Redesigning a nanobody against a Fluviicola C-type lysozyme inhibitor domain-containing protein

The target, a C-type lysozyme inhibitor domain-containing protein from Fluviicola, had this sequence: MKKNVLALLSILFLFSCGNNDSVFKKNRNMEFNCENDFKVHFKESTTITNSDSTTTISVSVKSKNLNEEYIMQQVRAASGVKYATKDGKFIFWEHQGEFSFGTEDSTYCLCE

The starting binder was this nanobody: EVQLVESGGGLVQAGGSLRLSCVASGITLSNNMNAWYRQPPGNERDWVATILKSILWYADSVKGRFTVSRDNAKNTLYLQMNSLEPEDTATYYCWDVTNGIWGQGTLVTVSS

Here is the predicted structure of the unmutated complex.
């Protein structure tokens, strides 16, 4: 009887601690050769804590006239997976097996 | 049917405060990326602040003076503007980055 009570307390402690302090990370690291001689290096990190899930990506975009790094957050999309910079200006979007980089109004490149 | 409507703009003296509201209809703002932009007379739109879940971002020019917030029960985005300066004079727009919907804007004029 005492042995079972100690086991139950241990289970409850682990459950409480795990649930409250759990950090759940999912990382992807991908590289694309895209249209118009764009090269895109995509690095994703997803962090999940008790009440919030955040997915941050770093997108390094290189072309003849561009060499920039963007930090983006995943935003909800009707289809696929969409990421936006904090100002909403730049979009990285996975849709139907294709990736695109651009702005709300213009697609700069498609990648497969 | 789907729209964002800003209000709370007006004329205020330098050093004063204003609170802008952006009421959404036809869409739900909770968990979306929502942003405030402003367009000074004769200039392009400039990013001001963004909210995504519990994450807040501010342009350097407004950090410490402006606060973005959202009341999900009222489906309303807010911008609290304190210590206003004449350079803050602009038409202020709210933007649901997630769905690509802009409001019509509200004019803020800060007199010296």
């Amino acid at each position: 009887m005492k042995k079972n009570v100690l086991a139950l307390l241990s289970i409850l402690f682990l459950f409480s601690c795990g649930n409250n302090d759990s950090v759940f990370k999912k990382n992807r690291n991908m590289e694309f050769n895209c249209e118009n001689d764009f090269k895109v290096h995509f690095k994703e990190s997803t962090t999940i804590t008790n009440s919030d899930s955040t997915t941050t990506i770093s997108v390094s975009v290189k072309s003849k006239n561009l060499n920039e790094e963007y930090i983006m957050q995943q935003v909800r999309a009707a289809s696929g997976v969409k990421y936006a910079t904090k100002d909403g200006k730049f979009i990285f979007w996975e849709h139907q097996g294709e990736f695109s980089f651009g702005t709300e109004d213009s697609t700069y490149c498609l990648c497969e | 049917e789907v729209q964002l409507v800003e209000s709370g703009g007006g004329l205020v003296q330098a050093g004063g405060s204003l609170r802008l509201s952006c009421v959404a209809s036809g869409i739900t703002l909770s968990n979306n990326m929502n942003a405030w932009y402003r367009q000074p007379p004769g200039n392009e739109r400039d990013w001001v602040a963004t909210i995504l879940k519990s994450i807040l971002w501010y342009a350097d020019s407004v950090k410490g003076r402006f606060t973005v917030s959202r009341d999900n029960a009222k489906n309303t985005l807010y911008l609290q503007m304190n210590s206003l300066e004449p350079e803050d004079t602009a038409t202020y727009y709210c933007w649901d980055v997630t769905n690509g919907i802009w409001g019509q804007g509200t004019l803020v004029t800060v007199s010296s």

Residues are numbered sequentially along each chain, without an antibody numbering scheme. Every structure and every effect on binding was computed rather than measured.

The site was mostly loops, comprising the target's Gln73 to Arg76, Thr85 to Gly88, and Glu104, with Lys82 and Ala84 in strands. At the start, the binder's CDR1 rested Met33 on the target's Gln73, Val75 and Ala84. CDR2 and the nearby framework gathered around the target's Lys86 and Asp87, while CDR3 reached its Arg76, Gly88 and Glu104.

1. The N32D+N99D variant was predicted to bind better than the starting design. The binder's Asn32, in CDR1, had only grazed the target's Arg76, and Asn99, in CDR3, had no lasting contact. As aspartates, both formed salt bridges with that arginine. Aspartate is nearly the same shape as asparagine, so the gain probably came from charge. This variant became the current lead.

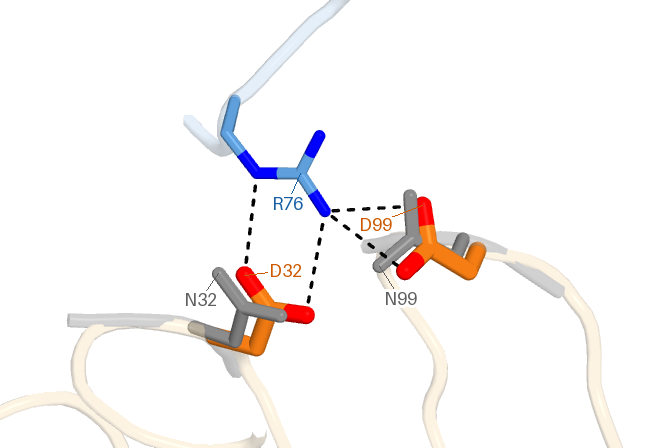
N32D+N99D beside the target's Arg76, with old side chains in gray, new ones in orange and target residues in blue. Only one of the repeated predictions is pictured each time, with dashes for its possible hydrogen bonds; the text follows the consensus of the predictions, so the two can differ.

2. Should the binder carry T50E+K53L, the prediction went, its affinity would fall steeply. In CDR2, Thr50 had lain against the target's Lys86 and hydrogen-bonded to its backbone, while the binder's Lys53 only brushed the target's Ser53. The variant could not be placed reliably. A longer, charged glutamate may have been a poor substitute for a small hydroxyl close to the backbone.

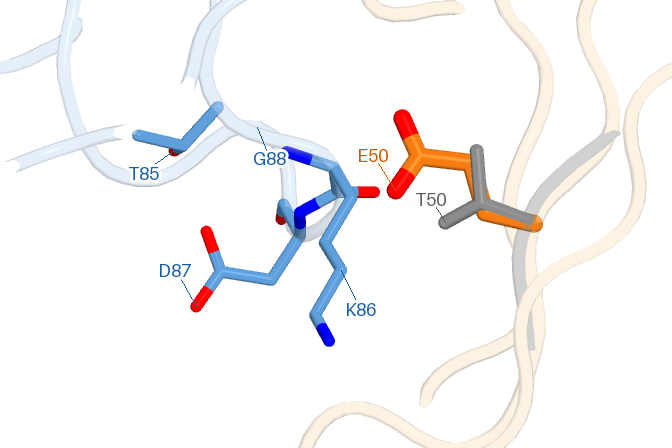
T50E overlaid on the current lead's pose, with the target's Thr85 to Gly88.

3. Grafting M33S+I55S onto the current lead greatly loosened its predicted grip, and no dependable complex emerged. The binder's Met33 had covered the target's Val75 and Ala84, whereas Ile55, in CDR2, had no regular partner. The likelier cause was therefore the short, polar serine at 33, ill suited to that nonpolar patch.

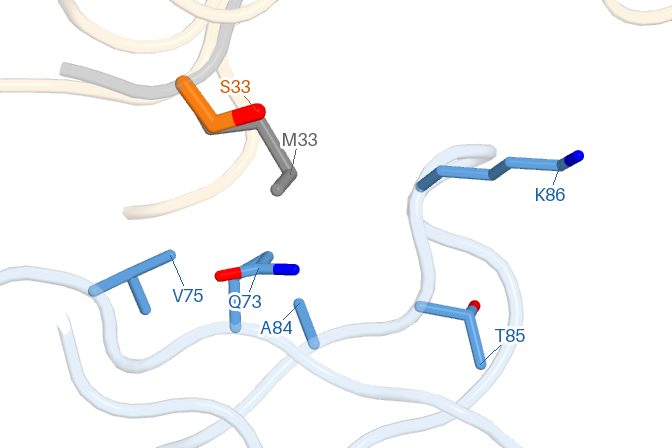
M33S overlaid on the current lead's pose, with the target's Gln73, Val75 and Ala84.

4. In comparison to the current lead, the binder carrying D32Q+M33Y showed a large loss of predicted affinity. Glutamine removed the charge that had paired with the target's Arg76, and tyrosine put a rigid ring where flexible methionine had met Val75 and Ala84. Either could have been responsible, and the binding geometry was too uncertain to say.

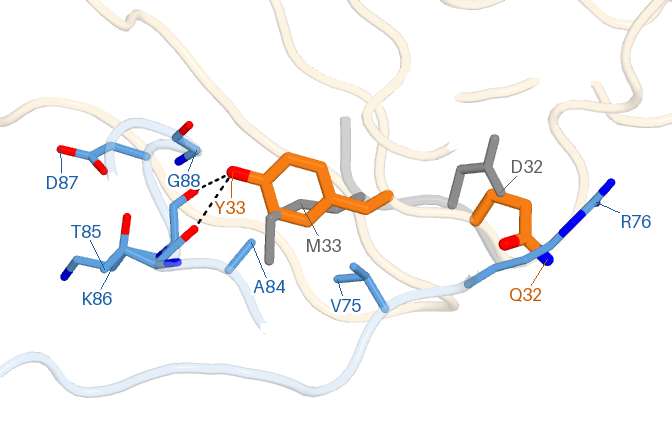
D32Q+M33Y near the target's Val75, Arg76 and Ala84.

5. With D32Y+T98W introduced, computed affinity fell sharply. The binder's Asp32 had formed a salt bridge with the target's Arg76, and Thr98, in CDR3, had leaned on the same residue. No convincing arrangement was found for the variant. Aromatic rings can stack on arginine, but these may have crowded it while also costing a charge pair.

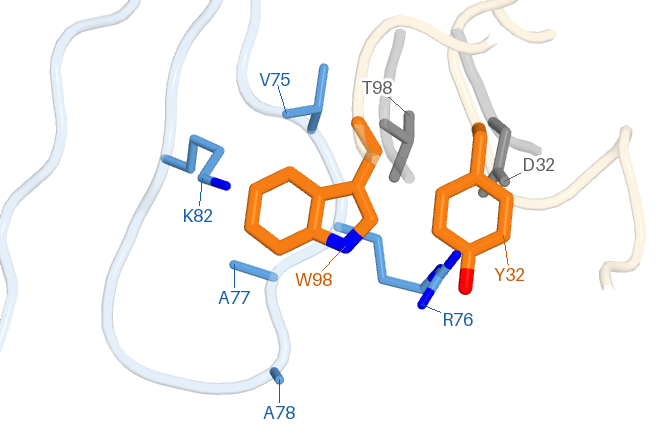
D32Y+T98W overlaid on the current lead's pose, with the target's Val75, Arg76 and Lys82.

6. If T50M+W95Y were made, the binder was expected to bind far worse. Methionine lacked the hydroxyl of Thr50, which had bonded to the target's Lys86 backbone. In CDR3, tyrosine replaced the broader ring of Trp95, which had rested on the target's Gly88 and Glu104. The variant had no trustworthy pose, and suspicion again fell partly on position 50.

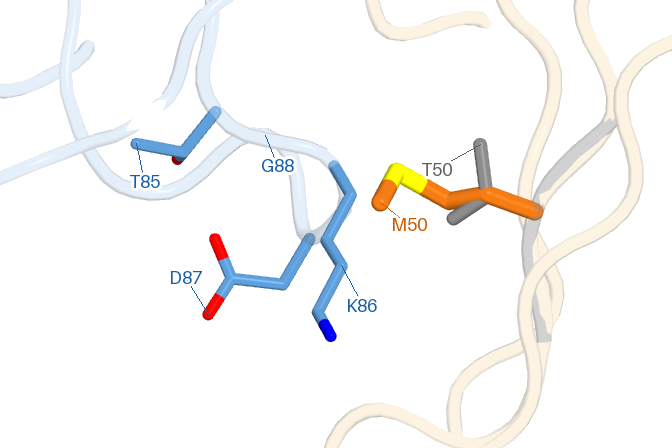
T50M overlaid on the current lead's pose, with the target's Thr85 to Gly88.

7. The I55P+D99I variant was predicted to leave the binder much less able to bind. Binder position 55 made no stable contact before or after. Isoleucine at 99, however, gave up the salt bridge to the target's Arg76 and found nothing in its place. That was the simplest explanation, although proline might also have strained CDR2.

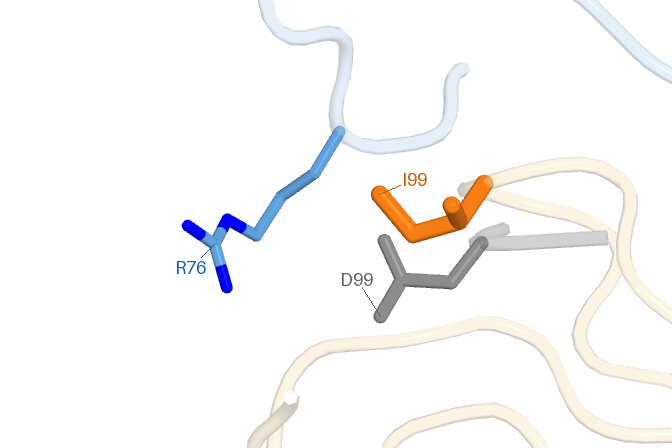
D99I beside the target's Arg76.

8. Should the binder carry W95F+G100K, its affinity was forecast to drop a long way. In CDR3, Trp95 had contacted the target's Gly88 and Glu104, and Gly100 had just reached Glu104. A lysine near that acid might seem attractive, but no credible complex resulted. The smaller ring at 95 or the long side chain at 100 could each have been to blame.

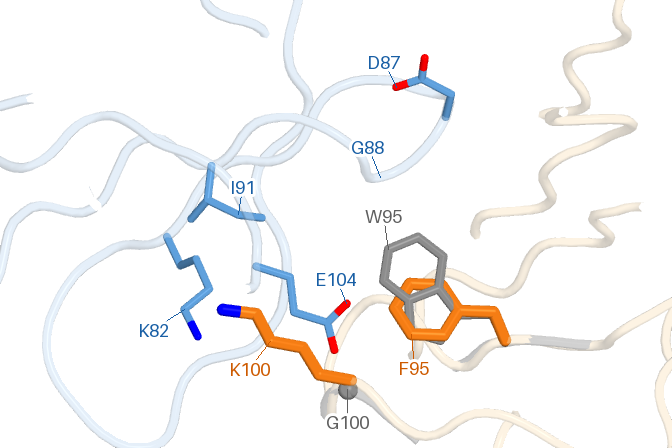
W95F+G100K overlaid on the current lead's pose, with the target's Gly88 and Glu104.

9. Grafting M33A+I55L onto the current lead weakened its modelled hold severely. The binder's Ala33 scarcely reached the target's Val75 and no longer met Ala84. Leu55 skimmed the target's Thr54, and the framework's Trp102 settled against Glu104, without making up the loss. Since alanine is nonpolar too, methionine's length appeared to matter.

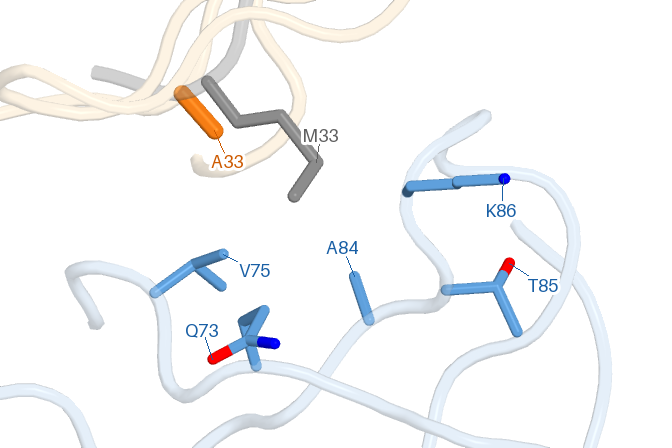
M33A with the target's Gln73, Val75 and Ala84.

10. In comparison to the current lead, the binder carrying K53G+T98S showed essentially no change in predicted affinity. Glycine at binder position 53 lost only a glancing contact. Ser98 still lay against the target's Arg76 and added a hydrogen bond from its own backbone to Lys82, while Asp32 nestled against Arg76. Both smaller residues seemed tolerated, but the current lead stayed in place.

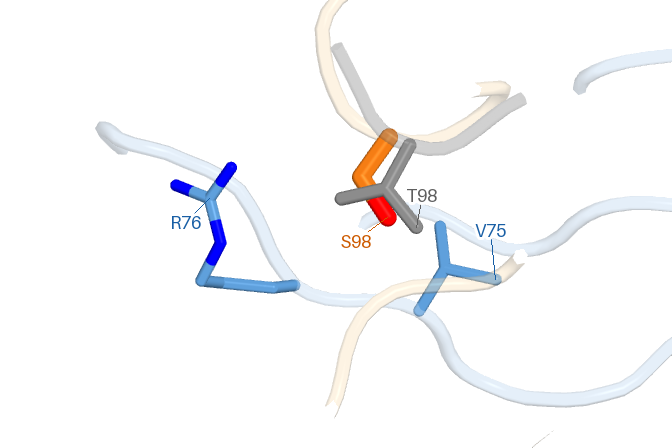
T98S beside the target's Val75 and Arg76.

11. With D32Y+G100H introduced, predicted affinity fell. The binder's Tyr32 lay against the target's Arg76 in place of the salt bridge, His100 pressed on Glu104, and Met33 gained contact with Lys86. The added packing apparently did not repay the lost charge pair, though histidine could have carried a cost of its own.

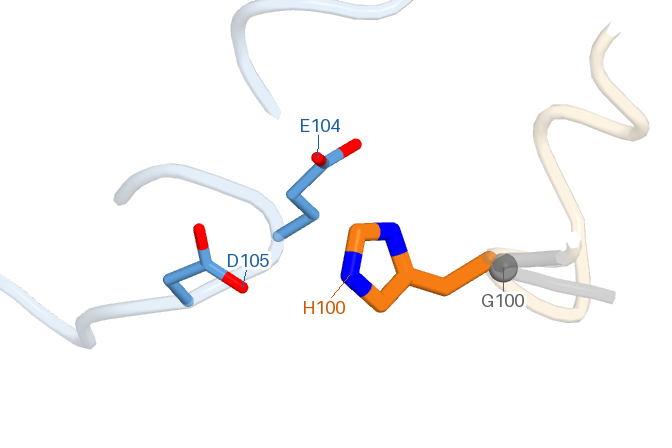
G100H beside the target's Glu104 and Asp105.

12. If M33Y+L52F were made, much poorer binding was expected, and the variant had no well-defined position on the target. The binder's Met33 had covered the target's Val75 and Ala84, and Leu52, in CDR2, had touched Gln73. Tyrosine at 33 had now appeared in two large losses, making it the stronger suspect, though phenylalanine was not cleared.

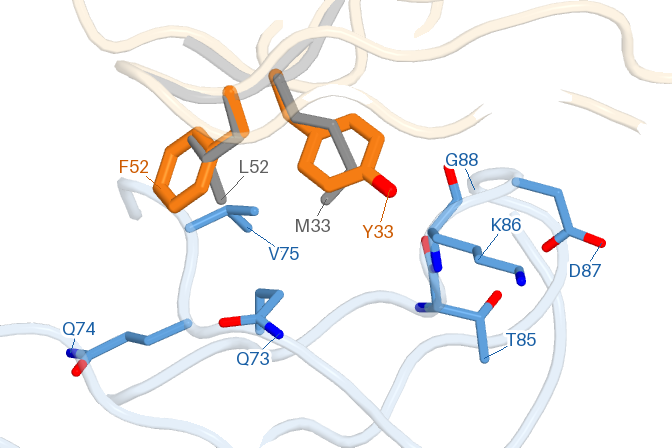
M33Y+L52F overlaid on the current lead's pose, with the target's Gln73 to Val75.

13. The W95K+T98G variant was predicted to leave the binder better able to bind. Lys95 traded tryptophan's packing for a salt bridge with the target's Glu104, something neither tyrosine nor phenylalanine could offer. Gly98 gave up contact with Arg76 and bonded through its backbone to the target's Lys82. The binder's Val97 left Gly88, but CDR1 engaged Arg76 more fully: Thr28 bonded to it through its own backbone, and Asp32 lay against it and bonded to the arginine's backbone. The pair shared the credit, and this variant became the current lead.

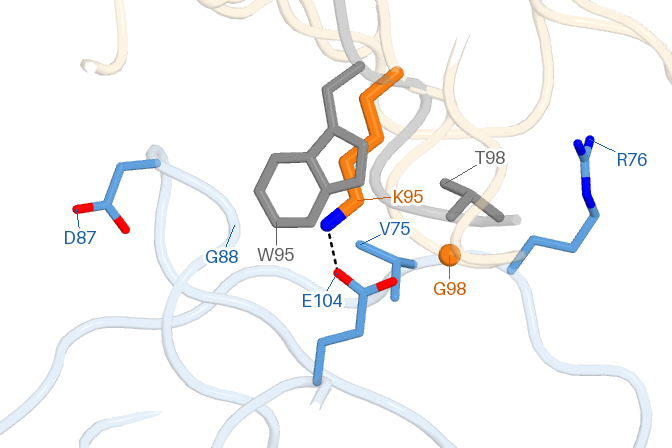
W95K+T98G with the target's Arg76, Gly88 and Glu104.

14. Should the binder carry D96Q+D99E, its affinity was expected to hold roughly steady. In CDR3, Gln96 lost the salt bridge that Asp96 had made with the target's Arg76. The binder's Thr28 hydrogen bond and Asp32 salt bridge to that residue also disappeared. Glu99 kept its own salt bridge and lay along the arginine, perhaps compensating, though the contacts did not fully explain the tie. The changes were not kept.

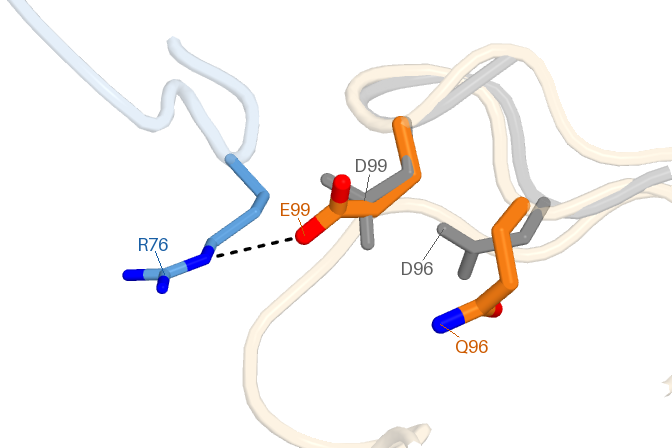
D96Q+D99E beside the target's Arg76.

15. Grafting T50I+K53D onto the current lead was calculated to loosen its grip drastically, leaving no reliable pose. The binder's Thr50 had bonded to the target's Lys86 backbone, and its Lys53, in this design, to the Ser53 backbone. Isoleucine is branched like threonine but has no hydroxyl. Since glycine had earlier been tolerated at binder position 53, that missing hydroxyl seemed the likelier cause.

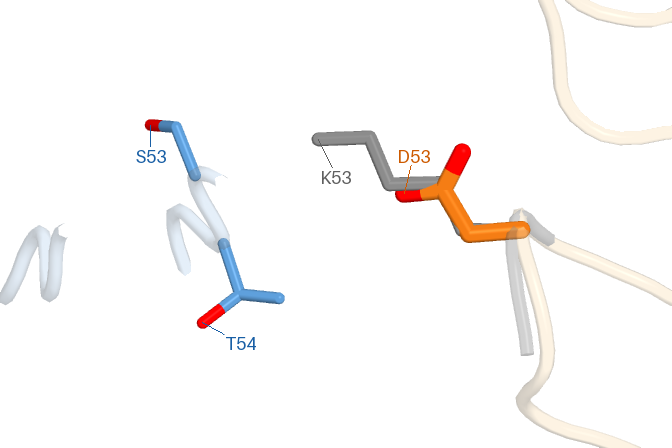
K53D overlaid on the current lead's pose, with the target's Ser53 and Thr54.

16. In comparison to the current lead, the binder carrying G98S+D99K showed a heavy loss of computed affinity and could not be positioned with confidence. Gly98 had bonded through its backbone to the target's Lys82, as serine had also done in trial 10. That pointed toward position 99, where lysine replaced a salt bridge to Arg76 with a charge likely to repel it.

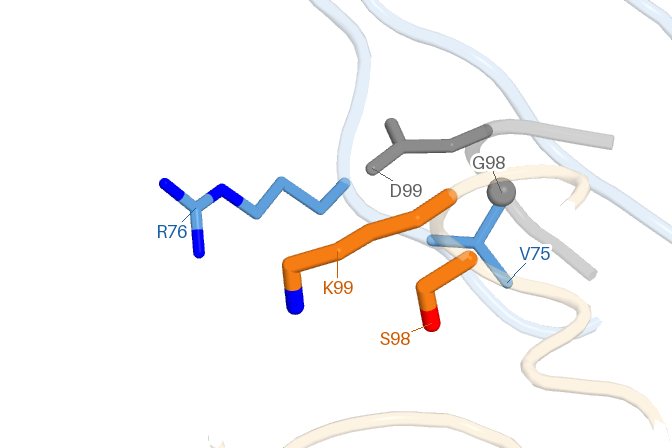
G98S+D99K beside the target's Val75 and Arg76.

17. With L52Y+G100S introduced, predicted affinity rose. The binder's Tyr52 preserved leucine's contact with the target's Gln73 and added a hydrogen bond to the Gln74 backbone. Ser100 hydrogen-bonded to Glu104, which glycine had hardly reached. The binder's Asp99 also settled against Arg76, while its Lys53 let go of the target's Ser53. Both new hydroxyls plausibly helped, and this variant became the current lead.

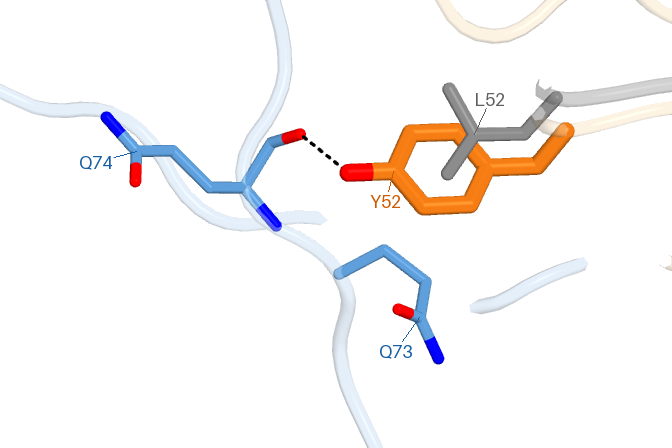
L52Y beside the target's Gln73 and Gln74.

The best design overall carried N32D+L52Y+W95K+T98G+N99D+G100S. It had a confidently modelled interface and was predicted to bind far better than the start.

Its sequence was: EVQLVESGGGLVQAGGSLRLSCVASGITLSNDMNAWYRQPPGNERDWVATIYKSILWYADSVKGRFTVSRDNAKNTLYLQMNSLEPEDTATYYCKDVGDSIWGQGTLVTVSS

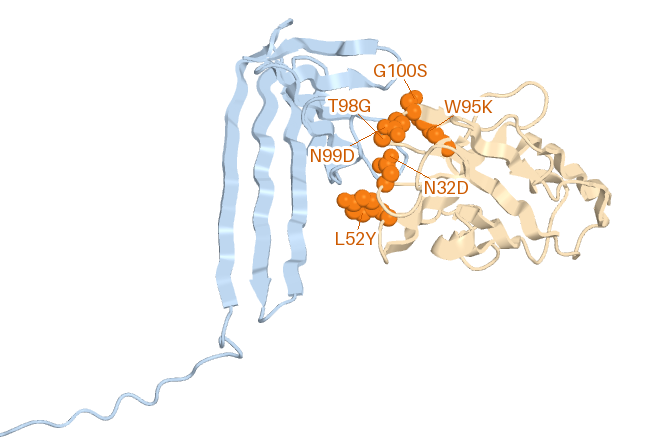
The whole final complex, with the target pale blue, the binder pale orange and side chains that differ from the start as orange spheres.

For this target, the predictions favored acids around its Arg76, supplied by the binder's Asp32, Asp96 and Asp99. An acid at 99 was the most consistent preference, with glutamate also tolerated, while Asp96 could be spared in that glutamate variant. Opposite the target's Glu104, they favored lysine at binder position 95 and a small hydroxyl at 100. Position 98 suited a small residue whose backbone could reach the target's Lys82, and 52 suited a tyrosine spanning Gln73 and Gln74.

The predictions also favored keeping the binder's long, flexible Met33 over the target's Val75, and its Thr50 at the Lys86 backbone. The binder's Tyr37, Trp47 and Trp57 supported the interface around Lys86 and Asp87 but were never varied. Because changes always came in pairs, each preference remained an inference. On that evidence, the things to avoid were shortening Met33 or making it aromatic, replacing Thr50, putting bulk at 98 or 100, and removing or reversing the negative charge at 32 or 99.